The binder covers a largely hydrophobic surface of the HK97-gp10 family putative phage morphogenesis protein from Holdemanella, spanning several helices and the edge of a strand, with charged side chains around it. Every structure and binding outcome here is predicted by computation, not measured.

Target: MRVQIEGLAEMKKALTKKKVAVEKVASAVAKAGEKAEQTAKNLVPKDSGDLRDSIQHRFASGGKTIFIEALAKNKKGVEYAQYVEFGTKKHGDAQPFMRPAQSLGKKVLIEECKKLVETK

Starting 69-residue minibinder: SRRERILRELDAFLSAMFPPPRPVDGRLRFEGMSVEDAQAVVAFFATLRELAEAGELSPDEVRFRIRRQ

A model of the two together, with the target as the first chain:
Amino acid sequence: MRVQIEGLAEMKKALTKKKVAVEKVASAVAKAGEKAEQTAKNLVPKDSGDLRDSIQHRFASGGKTIFIEALAKNKKGVEYAQYVEFGTKKHGDAQPFMRPAQSLGKKVLIEECKKLVETK
Amino acid sequence: SRRERILRELDAFLSAMFPPPRPVDGRLRFEGMSVEDAQAVVAFFATLRELAEAGELSPDEVRFRIRRQ
Repeated sequence: MRVQIEGLAEMKKALTKKKVAVEKVASAVAKAGEKAEQTAKNLVPKDSGDLRDSIQHRFASGGKTIFIEALAKNKKGVEYAQYVEFGTKKHGDAQPFMRPAQSLGKKVLIEECKKLVETK
Repeated sequence: SRRERILRELDAFLSAMFPPPRPVDGRLRFEGMSVEDAQAVVAFFATLRELAEAGELSPDEVRFRIRRQ
């Protein structure tokens, strides 16, 4: 019987013995973020364009982390991206745009990182 | 075995790396894209390659792990 799984942080430490130059890895993160942002803008439901225009990427931790955000507010000052993404009984079925964007950005990150290992 | 433990931990790591976006401070945002995460993905593929070169993985096992990303 085995029920213990090491935490994510401990596994990352064990797996990072073969480091790659930070600049090349940072480029992979940027490419993934650009793909995720563009994908979210392409998939978001058309309206006045306010939700699409509020989709942005933001770097943090000295450029080491990228976030993709959707920040539009309705006329009552309420941020509404989550209601579009997940749907509500009152406002209609889910129209995902951030989840597919995350998925595609993840694929790009993984492919770019795989290229860094597979160099001839 | 050690090989089976390593493979299980690698699969669990990759599966857990990108949780679905959820509201943070009232904002829907995408998390988990960082240099640290990317370095872990590089280490993941480097480990698969080392196991394959040592004969501890077959090409089919490598392909399976890559597809499960």

Each candidate makes replacements in the best design so far, and they carry forward only if predicted binding improves.

Binder Glu9 grazes target Glu6, and binder Ala46 rests against target Lys18. Will the target be bound less tightly after E9F/A46S?

Prediction: No, about equally tightly. Phe9 reaches target Met11, while Ser46 only brushes target Val117, so gain and loss may cancel.

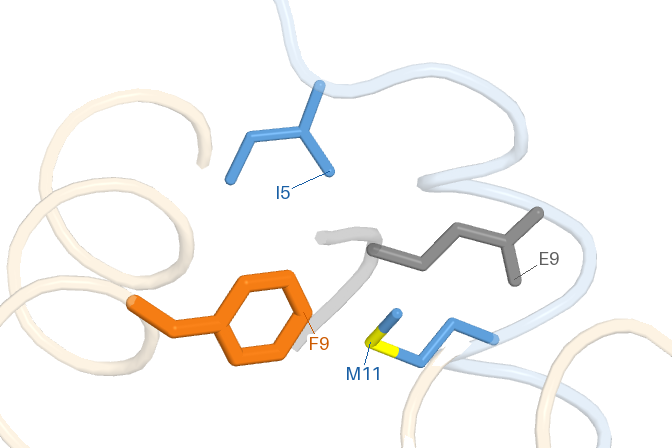
E9F beside target Ile5 and Met11, with the old side chain gray, the new one orange and target residues blue. The close-ups each come from a single predicted structure, whose polar contacts are dashed; the description keeps to bonds found in a majority of the models.

Binder Glu9 again starts out just touching target Glu6. Is the E9M variant a stronger binder?

Prediction: No, it binds about as well. Met9 finds no lasting partner, suggesting that this position contributes little here.

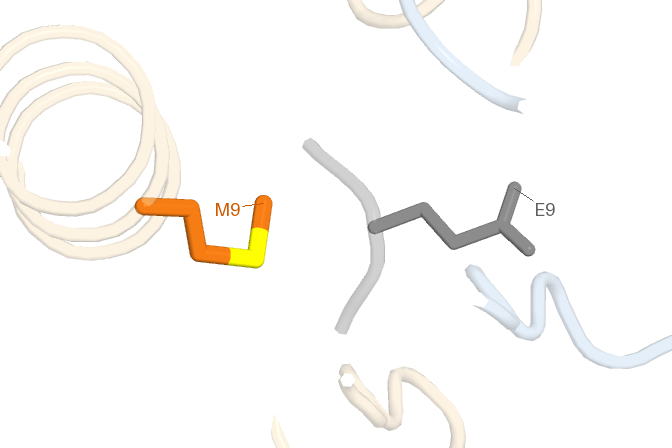
E9M, with no target residue near enough to draw.

Binder Glu9 skims target Glu6, while binder Met33 contacts target Ala32 and Ile66, pairing backbones with the latter. Relative to the best design so far, is E9D/M33I a tighter or a looser binder?

Prediction: Neither; affinity is about the same. Asp9 hydrogen-bonds to the backbone of target Gly7, and Ile33 trades the old contacts for target Leu109, apparently an even exchange.

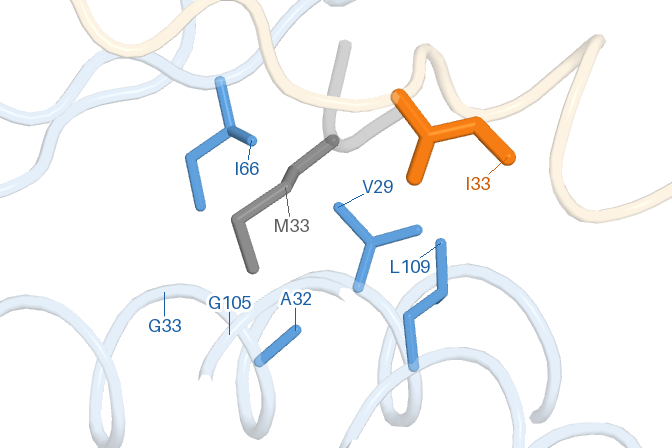
M33I among target Val29, Ala32, Ile66 and Leu109.

Binder Arg29 lies against target Phe67, near target Arg58, and binder Glu50 forms a salt bridge with target Lys18. Will the target be bound less tightly after R29Y/E50T?

Prediction: No, about equally tightly. Tyr29 contacts target Phe67 and Glu69, while Thr50 loses the bridge. Relieving repulsion between the arginines may offset that loss.

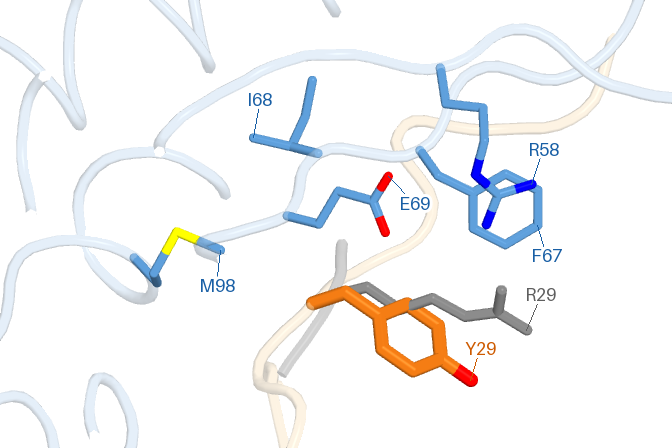
R29Y beside target Arg58, Phe67 and Glu69.

Binder Phe13 touches target Leu8 and Met11, binder Asp37 has no stable partner, and binder Val42 meets target Val20, Cys113 and Leu116. Is the F13Y/D37E/V42W variant a stronger binder?

Prediction: No, it is weaker. No reliable bound arrangement emerges. Tryptophan may overfill the valine's space, though the other replacements could contribute.

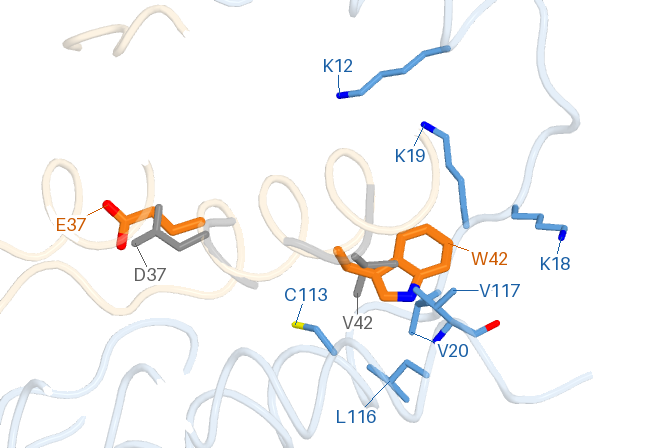
V42W and D37E with target Val20, Cys113 and Leu116.

Binder Leu28 nestles among target Ala81, Glu85 and Met98; binder Ser34 and Val41 touch target Thr65 and Cys113, respectively. Compared with the best design so far, does L28Q/S34T/V41A bind more tightly or more loosely?

Prediction: More loosely. The binder's placement becomes uncertain. Polar glutamine and small alanine plausibly weaken two hydrophobic contacts at once.

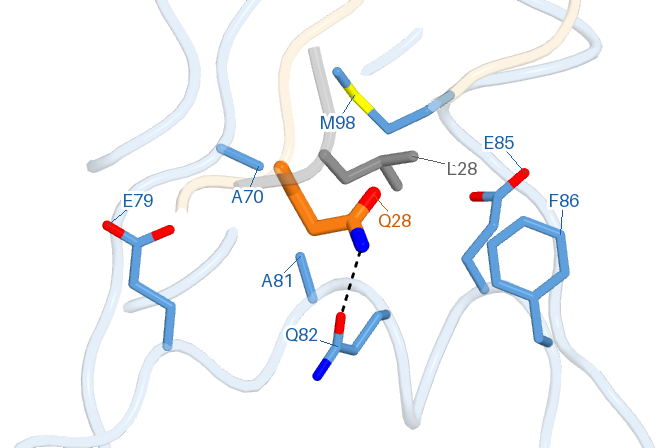
L28Q among target Ala81, Glu85, Phe86 and Met98.

Binder Leu10 brushes target Met11, and binder Gln39 leans on target Val25. Will the target be bound less tightly after L10I/Q39K?

Prediction: No, about equally tightly. Ile10 makes no persistent contact, and Lys39 shifts to target Val20, perhaps swapping one modest contact for another.

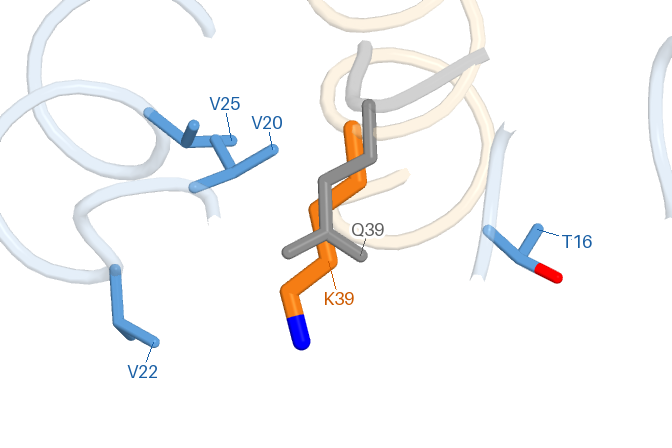
Q39K near target Val20, Val22 and Val25.

Binder Leu28 contacts target Ala81, Glu85 and Met98, while binder Phe30 sits against target Ala36, Ile68 and Gln102. Is the L28M/F30M variant a stronger binder?

Prediction: Yes, stronger, and both replacements carry forward. Met28 adds target Gln82 and Phe86, plus a backbone hydrogen bond with target Ala70. Met30 keeps the old partners and adds target Met98 and Ala101. Flexible methionine may conform better to this surface, although neither replacement is tested alone.

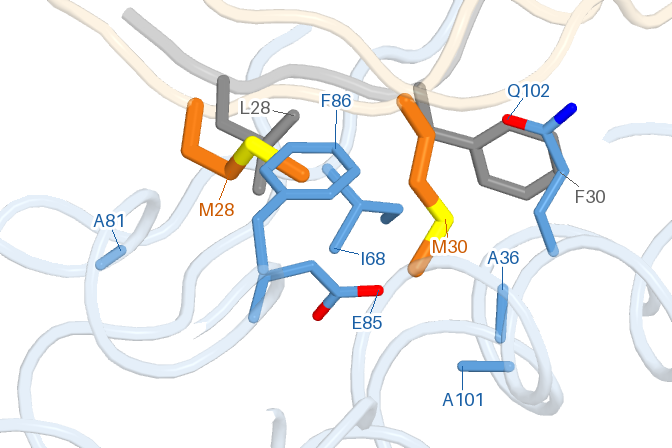
L28M and F30M with target Ala36, Ile68, Phe86 and Ala101.

Binder Glu9 now contacts target Val3 and Ile5, binder Met28 occupies the pocket around target Phe86 and Met98, and binder Arg67 grazes target Lys114. Relative to the best design so far, is E9D/M28L/R67V tighter or looser?

Prediction: Tighter, and all three are kept. Leu28 retains the backbone bond and reaches target Phe97, Asp9 only skims target Ile5, and Val67 has no steady partner. The contacts do not clearly explain the gain, but methionine seems unnecessary at position 28.

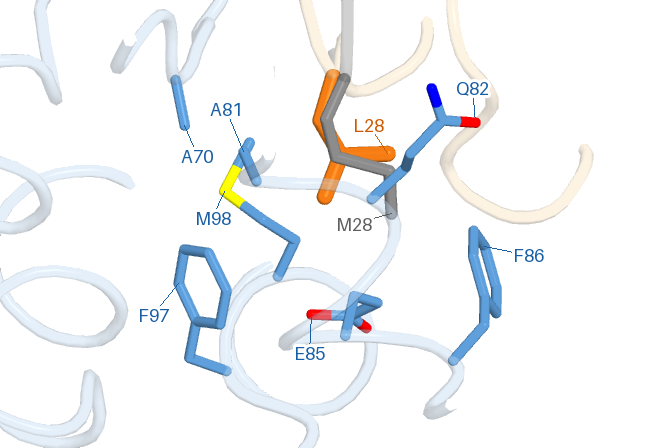
M28L among target Phe86, Phe97 and Met98.

Binder Arg3 makes no lasting contact, binder Leu28 fits against target Phe86, Phe97 and Met98, and binder Ala43 brushes target Leu15. Will the target be bound less tightly after R3S/L28Y/A43K?

Prediction: Yes, far less tightly. No dependable complex is found. Tyrosine may crowd the pocket, and lysine may bring charge onto a hydrophobic patch.

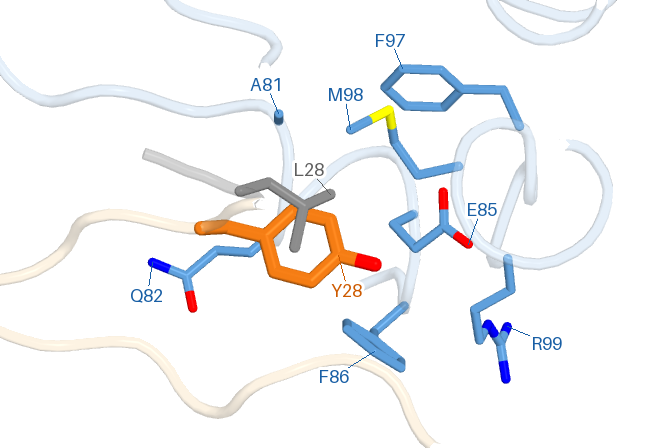
L28Y among target Glu85, Phe86, Phe97 and Met98.

Binder Pro23 rests on target Gln82, binder Gly26 skims target Leu71 and Glu79, and binder Arg29 now forms a salt bridge with target Glu69. Is the P23R/G26Y/R29Y variant a stronger binder?

Prediction: No, it is much weaker. Its position on the target is unresolved. Since R29Y is tolerated in an earlier candidate, the likelier cause is losing the proline and glycine, which may shape the binder's strands and connecting turn.

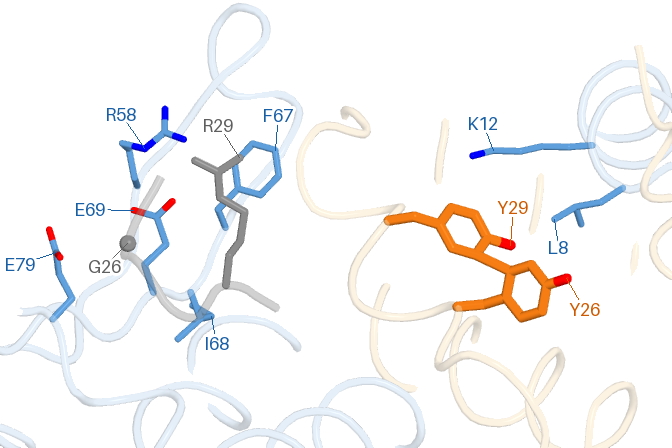
R29Y and G26Y with target Phe67, Glu69 and Glu79.

Binder Ala40 lacks a steady partner, and binder Val41 touches target Cys113. Against the best design so far, is A40I/V41I a tighter or a looser binder?

Prediction: Tighter, and both are retained. Ile41 spans target Leu109 and Cys113, while Ile40 just reaches target Ile5. The larger side chains probably bury more hydrophobic surface.

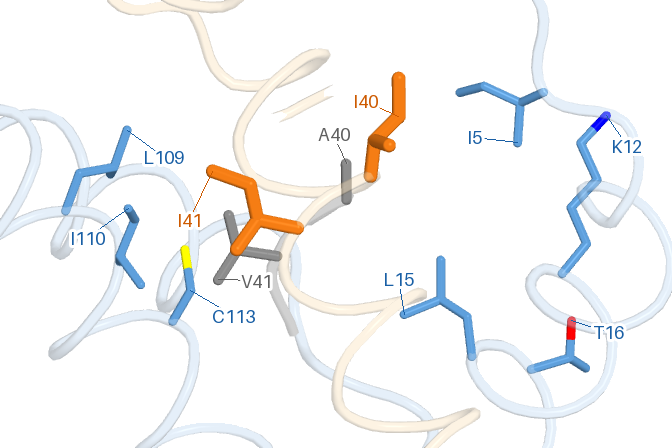
V41I and A40I with target Ile5, Leu109 and Cys113.

Binder Gly26 grazes target Glu79 and Gln82, binder Phe44 covers target Ile5 and Met11, and binder Phe45 covers target Ile110, Lys114 and Val117. Will the target be bound less tightly after G26I/F44M/F45S?

Prediction: Yes, far less tightly. The binder cannot be placed with confidence. Losing both aromatic rings may strip away packing, and isoleucine may strain the glycine turn.

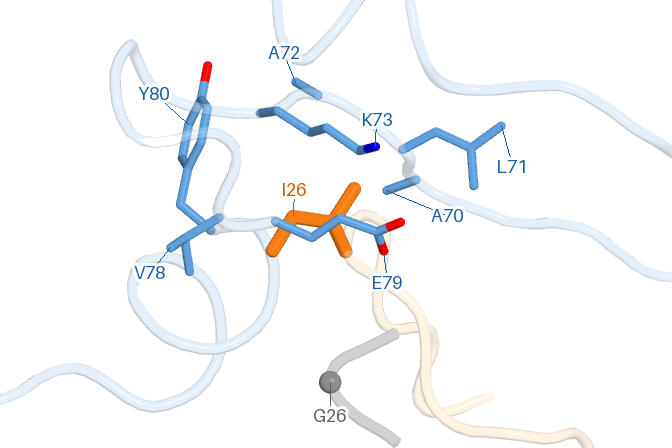
G26I near target Leu71, Glu79 and Tyr80.

Binder Met33 contacts target Ala32, Ile66 and Leu109; binder Val42 meets target Leu15, Val20 and Cys113; and binder Arg49 touches target Val117, close to target Lys18. Is the M33I/V42A/R49D variant a stronger binder?

Prediction: Yes, stronger, and all three carry forward. Ile33 adds target Val29, Ala42 keeps only target Leu15, and Asp49 forms a salt bridge with target Lys18. Turning repulsion into attraction is a plausible reason, though its effect is not isolated.

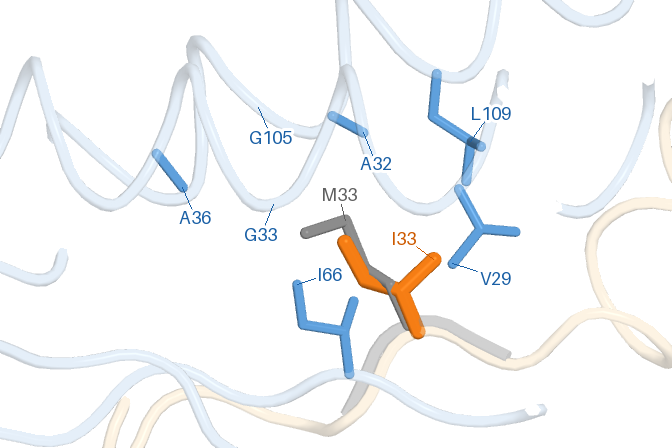
M33I among target Val29, Ala32, Ile66 and Leu109.

Binder Met17 touches target Leu109, while binder Met30 fills the site around target Ala36, Met98 and Ala101 and pairs backbones with target Ile68. Relative to the best design so far, is M17S/M30F tighter or looser?

Prediction: Looser. Ser17 loses its contact, and Phe30 keeps the same neighbours but loses the backbone bond. The rigid ring may disturb that pairing, or the missing Met17 packing may matter.

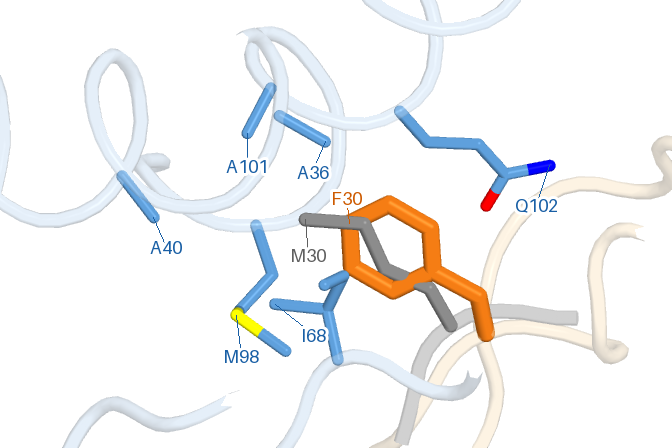
M30F among target Ala36, Ile68, Met98 and Ala101.

Binder Ser15 lightly touches target Lys106. Will the target be bound less tightly after S15D?

Prediction: No, more tightly, and the replacement is kept. Asp15 still only grazes that lysine, so direct contact explains little. Longer-range charge attraction may help, as may a new hydrogen bond from the backbone of binder Phe18 to target Arg99.

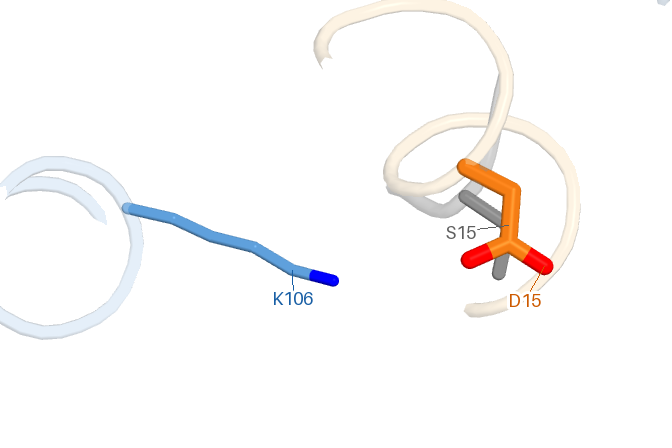
S15D beside target Lys106.

This last candidate is the best overall and is predicted to bind far better than the starting design, with a confidently modelled interface. It carries E9D/S15D/F30M/M33I/A40I/V41I/V42A/R49D/R67V.

Final binder: SRRERILRDLDAFLDAMFPPPRPVDGRLRMEGISVEDAQIIAAFFATLDELAEAGELSPDEVRFRIVRQ

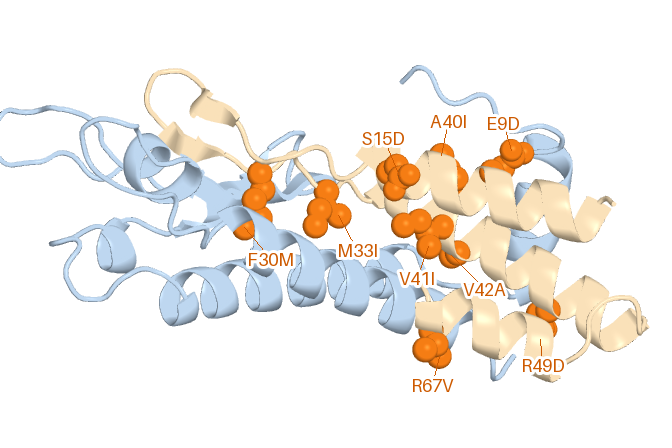
The final complex, with the target pale blue, the binder pale orange and side chains that differ from the start as orange spheres.

The predictions favor a binder whose residues 28, 30, 33 and 35 pair backbones with target Ala70, Ile68, Ile66 and Lys64 while carrying medium-sized hydrophobic side chains: leucine or methionine at 28, methionine at 30, isoleucine or methionine at 33, and valine at 35. Binder Phe18 and Pro21, never replaced, add packing around target Gln102.

Along the binder's second helix, the favored design has Ile41, Phe44 and Phe45 covering hydrophobic target surface, with small alanines at 42 and 43. Its charges complement the target's: binder Asp49 faces target Lys18, binder Asp15 lies near target Lys106, and binder Arg27 and Arg29 meet target Glu69. Binder position 9 tolerates varied side chains.

The predictions argue against glutamine or tyrosine at binder position 28, tryptophan at 42, lysine at 43, and removing Pro23, Gly26 or the rings at 44 and 45. Each of these warnings is inferred from candidates with several replacements, so the individual culprits remain uncertain.